Client: The target is the bacterial sulfurtransferase TusA: MRTVDARGLSCPEPVILTKKALEAGESMYQILVDNPTAKENVTRFATHQGYKVSYKEESEDYILTLKK

The starting antibody Fv, numbered sequentially along each chain, is: VH: QVQLVQSGAEVKKPGSSVKVSCKASGGSLSLSYTSWVRQAPGQGLEYLGWINESYNYVKYNEKFKGRVTITADKSTSTAYMELSSLRSEDTAVYYCARRGIRITDTAKREYWGQGTMVTVSS VL: DVVMTQSPLSLPVTLGQPASISCRSSQSDLDSDGYPSVYWFQQRPGQSPRRLIYKNSKLDSGVPDRFSGSGSGTDFTLKISRVEAEDVGVYYCMQKLGGPYTFGQGTKLEIK

Predicted starting complex, target first:
């Protein structure tokens, strides 16, 4: 499982980093973001790419899990 | 157990620079970021900036723009804050703080170093 | 820059009594998830700061539930339901509402 830590980054960087990571073609990813806009944008992008997206909140962070 | 250990106290002359280190043990710097905060004697807290070590992304408080440099070294799990052109008003305790080094369901919290006293005097 | 103004700056309290610390921001919250980006920290004498509350009302790990945060718009409050001896220290609010992160001036809580 590949992890992308995009905490502290604002639009469009979290989506850009996620897009780059998805090029590896793995079936499962974790994406870390720290604001709801990034959570929504990464979710929308990954869903469009065919992933199922779930998330959990840890303190002020969102931990997104992307699965195919 | 995650611990943040900072470099020791320093006495500096006006116009010089100081570089404070913040080493994490019991975790990985590559999955977190480091914030820097200072506190002048008898005063409140002031944010300097932070770094996302994974992408070398740095954001500074504009009040320190041009004088502060924040970096990290993944191989030693150490973050650095350098303040140049020191003045007497830069006399303060400098703290590092890091959010969650491991992504788990157990303990997730903000960790603070012990502080580094920097004294600027002629 | 967003200015955070705390009151009171000095707060003597009798053991076992409640305490309340106010923080006013110069700018209203822009956080879209319904949790204002206001944070509360405790600094005990001779110690590093410790985060108590994140996102206005959420208790950080290991923080006693006698601490609570609330507020909206520009007005935020930290409450201690029953002050204990270990609560002595300086309390700071901090904002991630806009611009560089900024702290309030601090409120010194002491036992009278």
């Amino acid at each position: 499982m590949r992890t992308v830590d995009a905490r502290g980054l604002s639009c469009p960087e979290p989506v850009i980093l996620t897009k780059k990571a998805l090029e590896a073609g793995e079936s499962m990813y974790q994406i870390l973001v720290d604001n709801p806009t990034a959570k929504e944008n990464v979710t929308r992008f990954a869903t469009h790419q065919g992933y199922k997206v779930s998330y959990k909140e840890e303190s002020e962070d969102y931990i997104l899990t992307l699965k195919k | 157990q995650v611990q943040l250990v900072q470099s020791g106290a320093e006495v500096k002359k006006p116009g010089s620079s100081v570089k404070v280190s913040c080493k994490a043990s019991g975790g990985s710097l590559s999955l977190s970021y480091t914030s820097w905060v200072r506190q002048a004697p008898g005063q409140g807290l002031e944010y300097l900036g932070w770094i996302n070590e994974s992408y070398n992304y740095v954001k500074y408080n504009e009040k320190f723009k041009g004088r502060v440099t924040i970096t990290a070294d993944k191989s030693t799990s150490t973050a650095y804050m350098e303040l140049s052109s020191l003045r007497s008003e830069d006399t303060a305790v400098y703290y590092c703080a890091r959010r969650g080094i491991r992504i788990t369901d157990t303990a997730k919290r903000e960790y603070w170093g012990q502080g580094t006293m920097v004294t600027v005097s002629s | 820059d967003v200015v955070m103004t705390q009151s009171p700056l000095s707060l003597p309290v009798t053991l076992g009594q409640p305490a309340s610390i106010s923080c006013r921001s110069s700018q209203s919250d822009l956080d879209s998830d319904g949790y204002p980006s206001v944070y509360w920290f405790q600094q005990r004498p001779g110690q590093s700061p410790r985060r108590l509350i994140y996102k206005n009302s959420k208790l950080d790990s290991g923080v006693p539930d006698r601490f609570s945060g609330s507020g909206s718009g520009t007005d935020f409050t930290l409450k201690i339901s029953r002050v204990e001896a270990e609560d002595v220290g300086v309390y700071y609010c901090m904002q991630k509402l806009g611009g560089p992160y900024t702290f309030g001036q601090g409120t010194k809580l002491e036992i009278k």

Consultant: Every structure and binding effect discussed here is computed rather than measured.

Client: The first candidate has glutamate in place of heavy-chain Tyr55, alanine in place of heavy-chain Gly100 and phenylalanine in place of light-chain Tyr54. What happens?

Consultant: Tyr55 rests against target Asp5 and Leu17, Gly100 has no stable contact, and Tyr54 lies against target Ser59 and Glu60. Predicted binding is about unchanged, so the starting design stays. Glu55 gives up Leu17 but hydrogen-bonds to the Asp5 backbone, Ala100 grazes target Arg7, and Phe54 keeps the tyrosine's partners. The pose shifts, and gains may offset losses.

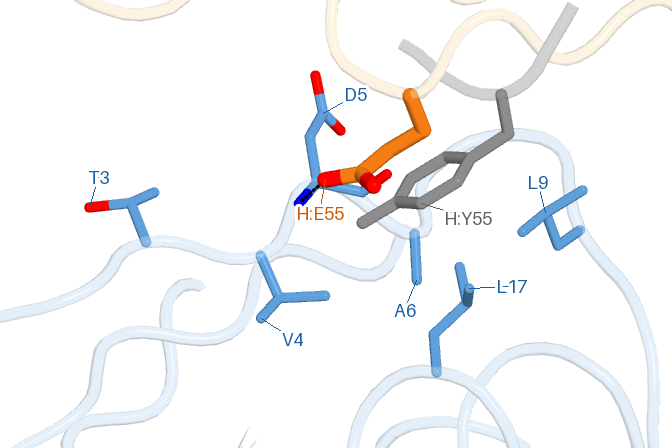
Glutamate in place of heavy-chain Tyr55 near target Asp5 and Leu17, with the old side chain gray, the new one orange and target residues blue. Only one of the repeated predictions is pictured each time, with dashes for its possible hydrogen bonds; the text goes by what most predictions agree on, which may be fewer bonds.

Client: What about proline in place of heavy-chain Arg99?

Consultant: This CDR-H3 arginine forms salt bridges with target Asp34, Glu60 and Asp61, despite the target's positive Arg7 nearby. The substitution is predicted to impair binding. No reliable pose emerges, but proline cannot supply the charge that suits this acidic patch.

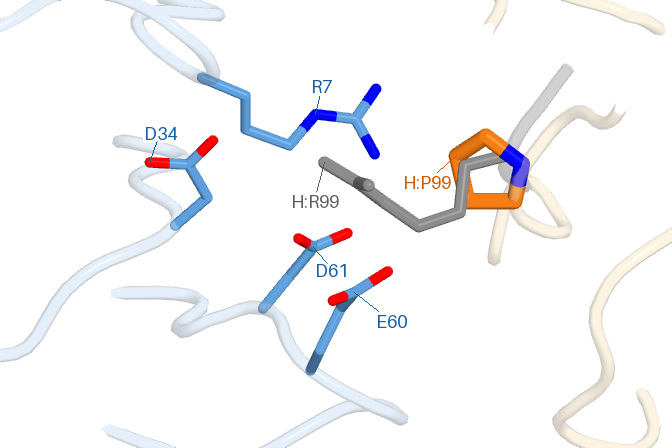
Proline in place of heavy-chain Arg99, with target Arg7, Asp34, Glu60 and Asp61.

Client: And phenylalanine in place of light-chain Ser32?

Consultant: The serine, in CDR-L1, only brushes target Pro36. Phenylalanine is predicted to impair binding and leaves the pose uncertain. The ring may be too bulky, though the contacts don't establish that.

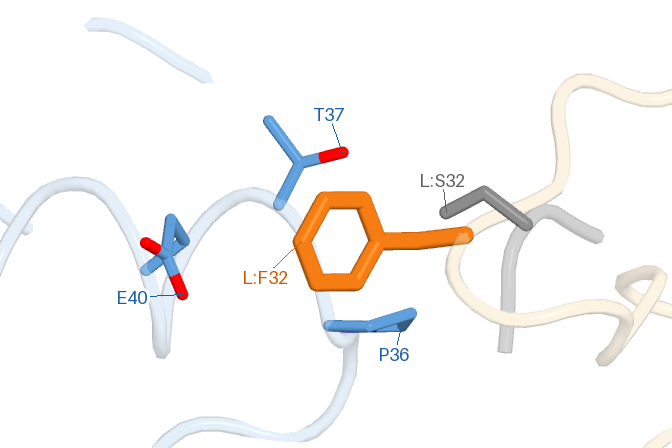
Phenylalanine in place of light-chain Ser32, near target Pro36, Thr37 and Glu40.

Client: Next is glutamate in place of heavy-chain Arg99, serine in place of light-chain Tyr54 and asparagine in place of light-chain Lys58.

Consultant: Arg99 engages the acidic patch, Tyr54 meets target Ser59 and Glu60, and Lys58 pairs with target Glu57. Together, the substitutions are predicted to impair binding, with no dependable pose. Glutamate probably repels the patch, but its share cannot be separated out.

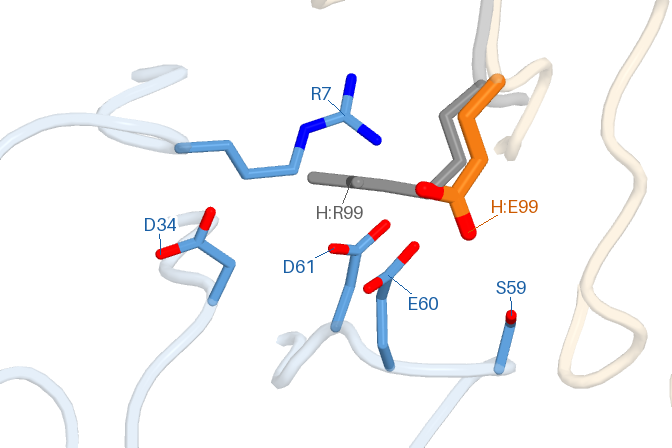
Glutamate in place of heavy-chain Arg99, overlaid on the earlier pose beside target Asp34, Glu60 and Asp61.

Client: Suppose the heavy chain takes phenylalanine in place of Ile101, glycine in place of Thr106 and serine in place of Lys108?

Consultant: Of these CDR-H3 residues, only Lys108 has a steady contact, against target Glu58. This candidate is predicted to improve binding greatly and becomes the best design so far. Phe101 nestles against target Gln30, Leu32 and Ile63, Gly106 skims target Glu58 and Ile63, and Ser108 hydrogen-bonds to target Asp61. Heavy-chain Leu31 also reaches target Asp5, while some light-chain contacts rearrange. Covering hydrophobic surface and adding a polar bond plausibly both help, but no substitution can take sole credit.

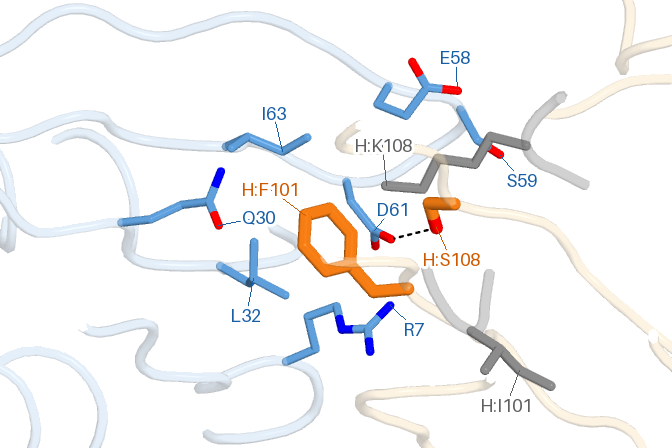
Serine in place of heavy-chain Lys108 and phenylalanine in place of heavy-chain Ile101, with target Gln30, Leu32, Asp61 and Ile63.

Client: Building on that, how does valine in place of heavy-chain Tyr33 fare?

Consultant: The CDR-H1 tyrosine leans on target Arg7 and Gly8. Valine is predicted to improve binding and is carried forward. It still meets Arg7, while heavy-chain Trp50 gains a hydrogen bond to the Gly8 backbone and heavy-chain Asn52 settles against target Leu9. A compact side chain may let these neighbors fit the target loop more closely.

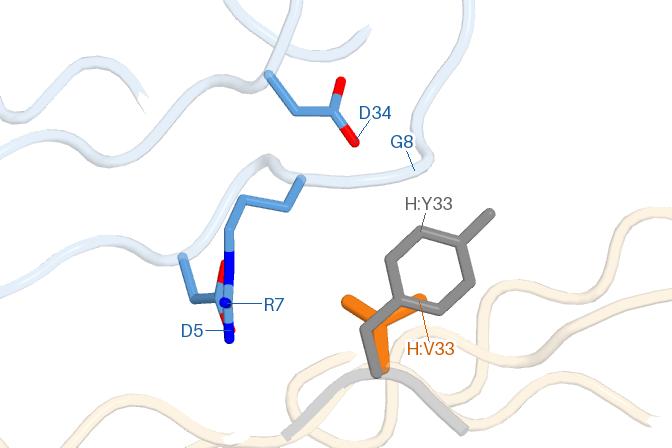
Valine in place of heavy-chain Tyr33, beside target Arg7 and Gly8.

Client: What about asparagine in place of heavy-chain Arg99, tyrosine in place of heavy-chain Glu110 and tyrosine in place of light-chain Lys55?

Consultant: Besides its salt bridges, Arg99 now hydrogen-bonds through its backbone to target Arg7. Glu110 sits near the like-charged target Glu60, while Lys55 touches Glu60 and hydrogen-bonds to target Tyr62. The combination is predicted to impair binding severely, and its placement is unclear. Lost positive charges probably outweigh any relief from repulsion.

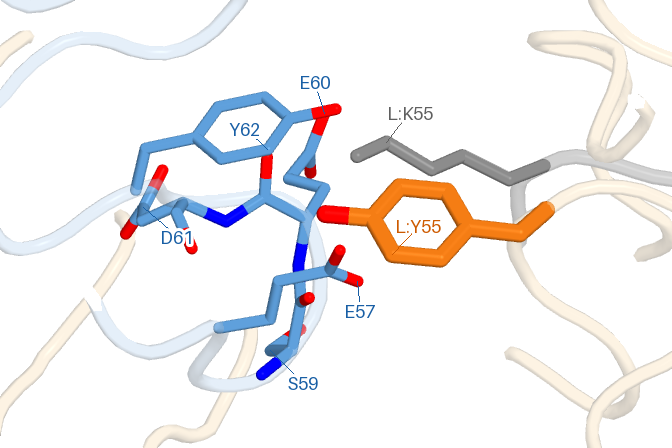
Tyrosine in place of light-chain Lys55, overlaid on the earlier pose near target Glu57, Glu60 and Tyr62.

Client: And asparagine in place of heavy-chain Arg99 alone?

Consultant: The arginine starts with the same salt bridges to target Asp34, Glu60 and Asp61. Even alone, this substitution is predicted to impair binding sharply. Asparagine scarcely reaches Glu60 and Asp61, and heavy-chain Asn52 loses target Leu9. A short, neutral amide apparently lacks the reach and charge this patch calls for.

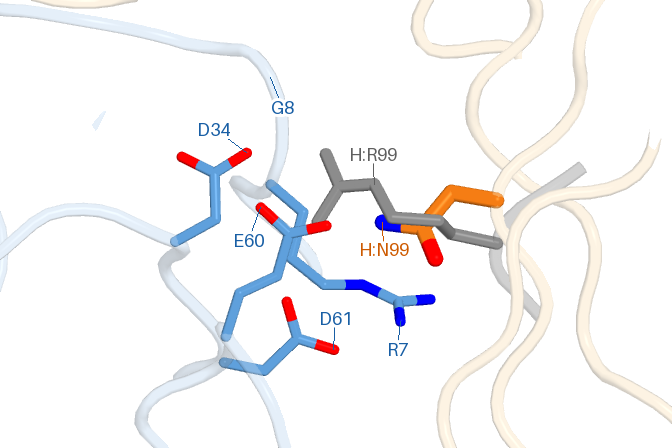
Asparagine in place of heavy-chain Arg99, with target Asp34, Glu60 and Asp61.

Client: What does glutamine in place of light-chain Asp31 do?

Consultant: The aspartate, in CDR-L1, has no lasting target contact. Binding is predicted to stay much the same, so the substitution isn't kept. Glutamine reaches target Pro36, but that contact seems to add little.

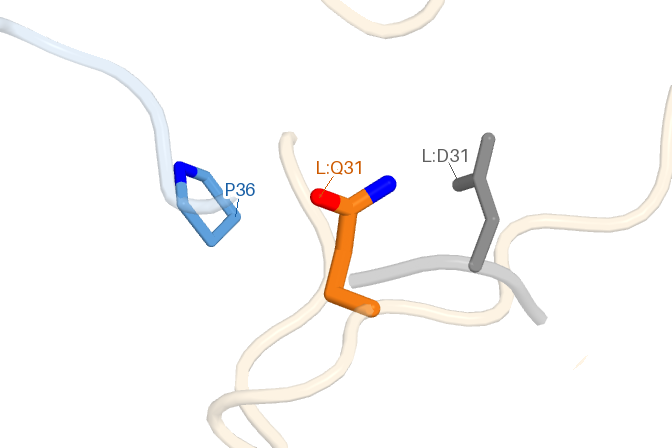
Glutamine in place of light-chain Asp31, beside target Pro36.

Client: Consider tyrosine in place of heavy-chain Ser32, tyrosine in place of heavy-chain Arg99 and phenylalanine in place of light-chain Asp33.

Consultant: Ser32 lightly touches target Asp5 and Arg7, Arg99 holds the acidic patch, and Asp33 rests on target Pro36. This set is predicted to impair binding greatly. Without a trustworthy pose, the lost salt bridges are the likeliest explanation, though the rings could also crowd the interface.

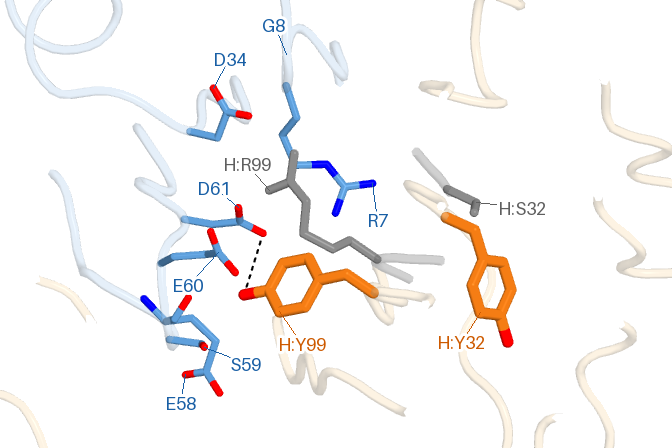
Tyrosines in place of heavy-chain Arg99 and Ser32, near target Arg7, Asp34, Glu60 and Asp61.

Client: What if the heavy chain has leucine in place of Asn52, glutamine in place of Arg99 and threonine in place of Ser108?

Consultant: Asn52 hydrogen-bonds to the target backbone at Asp5 and Arg7 and touches Leu9. Arg99 makes its salt bridges, and Ser108 contacts target Glu58 and bonds to Asp61. The candidate is predicted to impair binding heavily, and no pose is convincing. Leucine's side chain cannot hydrogen-bond and glutamine is uncharged, so several anchors may go at once.

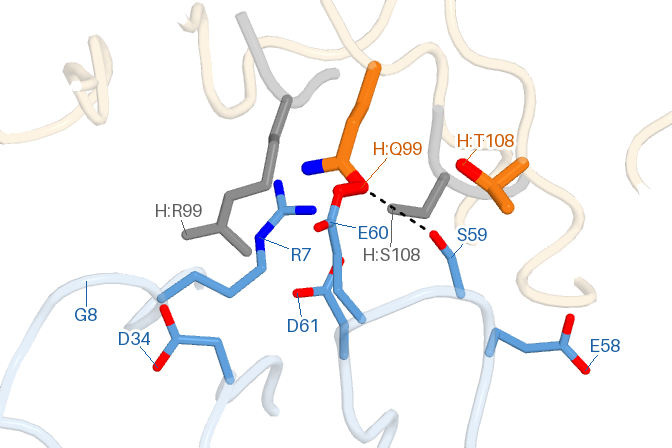
Glutamine in place of heavy-chain Arg99 and threonine in place of heavy-chain Ser108, with target Asp34, Glu58, Glu60 and Asp61.

Client: How about histidine in place of heavy-chain Tyr57, serine in place of heavy-chain Lys59 and histidine in place of light-chain Lys58?

Consultant: Tyr57 lies against target Leu9 and Glu13, Lys59 hydrogen-bonds to target Ser10, and Lys58 pairs with target Glu57. Changing them is predicted to impair binding markedly. His57 keeps only Leu9, and the other new residues disengage. Heavy-chain Trp50 loses its bond to target Gly8, and heavy-chain Asn52 slips off Leu9. Removing lysines facing an acidic surface may contribute.

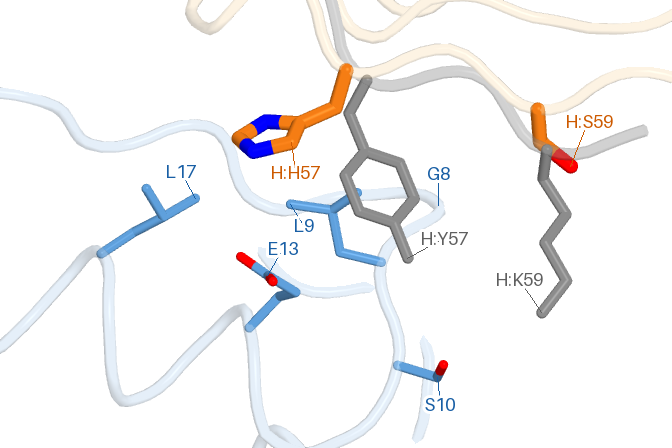
Histidine in place of heavy-chain Tyr57 and serine in place of heavy-chain Lys59, near target Leu9, Ser10 and Glu13.

Client: And glycine in place of heavy-chain Asn56, isoleucine in place of heavy-chain Tyr57 and glutamate in place of light-chain Gly98?

Consultant: Only Tyr57 consistently meets the target, at Leu9 and Glu13. This combination is predicted to improve binding, making it the best design so far. Ile57 keeps the hydrophobic contact with Leu9, while Gly56 and Glu98 find no steady partner. Heavy-chain Lys59 gains a salt bridge with target Glu13, although heavy-chain Ser108 leaves target Glu58. Removing the ring may open Glu13 to the lysine, but no candidate isolates that effect.

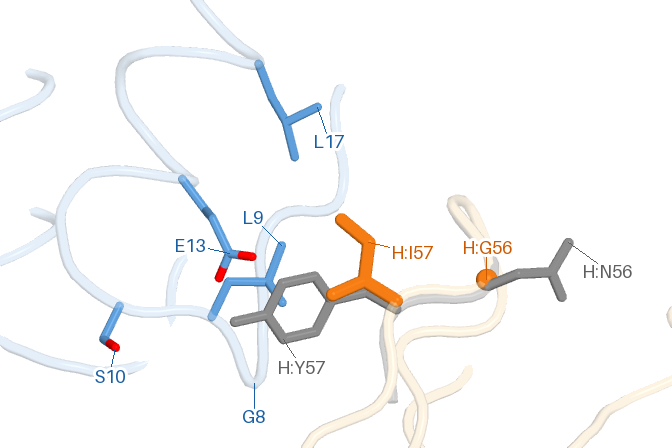
Isoleucine in place of heavy-chain Tyr57 and glycine in place of heavy-chain Asn56, near target Leu9 and Glu13.

Client: Next comes leucine in place of heavy-chain Gly106, aspartate in place of heavy-chain Ser108 and leucine in place of light-chain Lys58.

Consultant: Gly106 skims target Glu58 and Ile63, Ser108 bonds to target Asp61, and Lys58 pairs with target Glu57. The change is predicted to impair binding severely. Neither leucine holds a contact, and Asp108 merely grazes target Ser59. Heavy-chain Ser32 gains hydrogen bonds to target Asp5 and Arg7, but other contacts go, including light-chain Lys55's salt bridge to Glu57. A more negative binder probably suits this acidic stretch poorly.

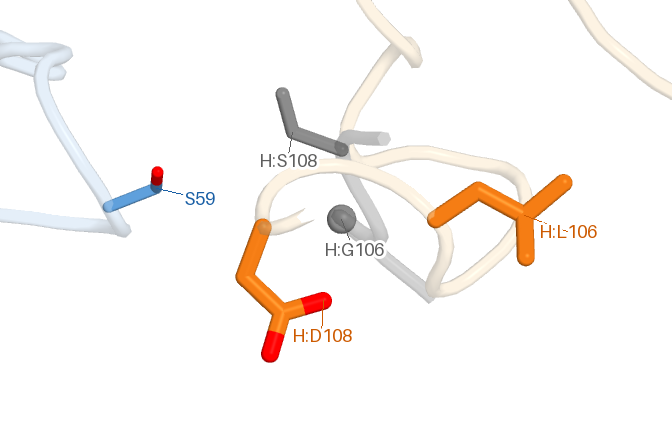
Aspartate in place of heavy-chain Ser108 and leucine in place of heavy-chain Gly106 near target Ser59, with the old binder overlaid on the new pose.

Client: What about phenylalanine in place of heavy-chain Asn52?

Consultant: This CDR-H2 asparagine bonds to the target backbone at Asp5 and Arg7 and lies against Leu9. Phenylalanine is predicted to impair binding greatly, leaving the pose unresolved. Its ring cannot reproduce those hydrogen bonds and may not fit.

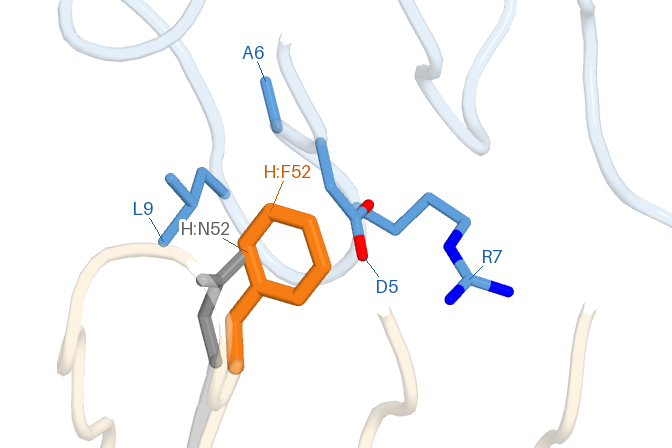
Phenylalanine in place of heavy-chain Asn52, overlaid on the earlier pose beside target Asp5, Arg7 and Leu9.

Client: And glutamine in place of heavy-chain Val33?

Consultant: Valine sits against target Arg7. Replacing it with glutamine is predicted to impair binding sharply. Glutamine keeps that contact and bonds to the Arg7 backbone, and other contacts appear too. However, heavy-chain Trp50 loses its bond to target Gly8, heavy-chain Asn52 leaves target Leu9, and light-chain Lys55 loses its salt bridge to target Glu57. Like tyrosine, glutamine may be too long to let its neighbors settle.

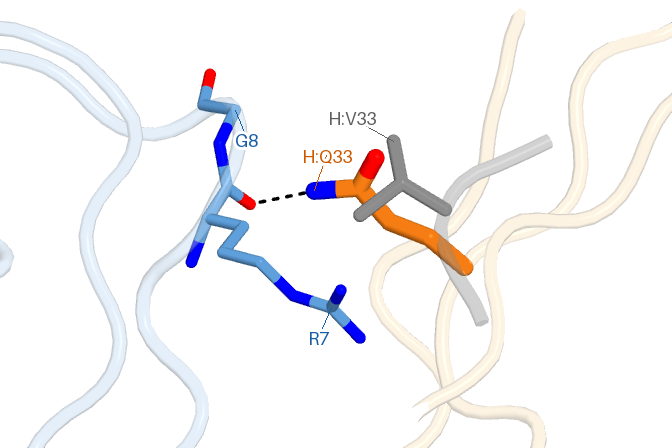
Glutamine in place of heavy-chain Val33, beside target Arg7 and Gly8.

Client: Which design is best overall?

Consultant: The one whose heavy chain carries Val33, Gly56, Ile57, Phe101, Gly106 and Ser108, with light-chain Glu98. That set is predicted to improve binding greatly over the start, with a confidently modelled interface: VH: QVQLVQSGAEVKKPGSSVKVSCKASGGSLSLSVTSWVRQAPGQGLEYLGWINESYGIVKYNEKFKGRVTITADKSTSTAYMELSSLRSEDTAVYYCARRGFRITDGASREYWGQGTMVTVSS VL: DVVMTQSPLSLPVTLGQPASISCRSSQSDLDSDGYPSVYWFQQRPGQSPRRLIYKNSKLDSGVPDRFSGSGSGTDFTLKISRVEAEDVGVYYCMQKLEGPYTFGQGTKLEIK

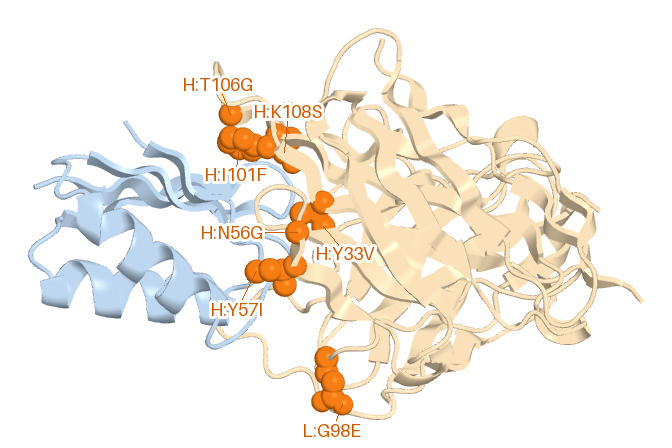
The whole final complex, with the target pale blue, the binder pale orange and side chains that differ from the start as orange spheres.

Client: So what does this target want from a binder?

Consultant: The predictions favor positive charge facing its acidic surface, most clearly heavy-chain Arg99 against target Asp34, Glu60 and Asp61. Light-chain Arg51 and Lys96 also pair with target Glu60, light-chain Lys55 and Lys58 with target Glu57, and heavy-chain Lys59 with target Glu13.

Along the target's Asp5 to Leu9 stretch, they favor hydrogen bonds to its backbone from heavy-chain Trp50 and Asn52, with a compact valine at heavy-chain position 33. Grouped substitutions also suggest hydrophobic heavy-chain Ile57 against target Leu9, aromatic heavy-chain Phe101 over target Leu32 and Ile63, and small, polar heavy-chain Ser108 beside target Asp61.

They argue against replacing heavy-chain Arg99, stripping interface lysines, or adding bulk at heavy-chain positions 33 and 52 or light-chain position 32. A new contact is not expected to help much if it costs these established ones.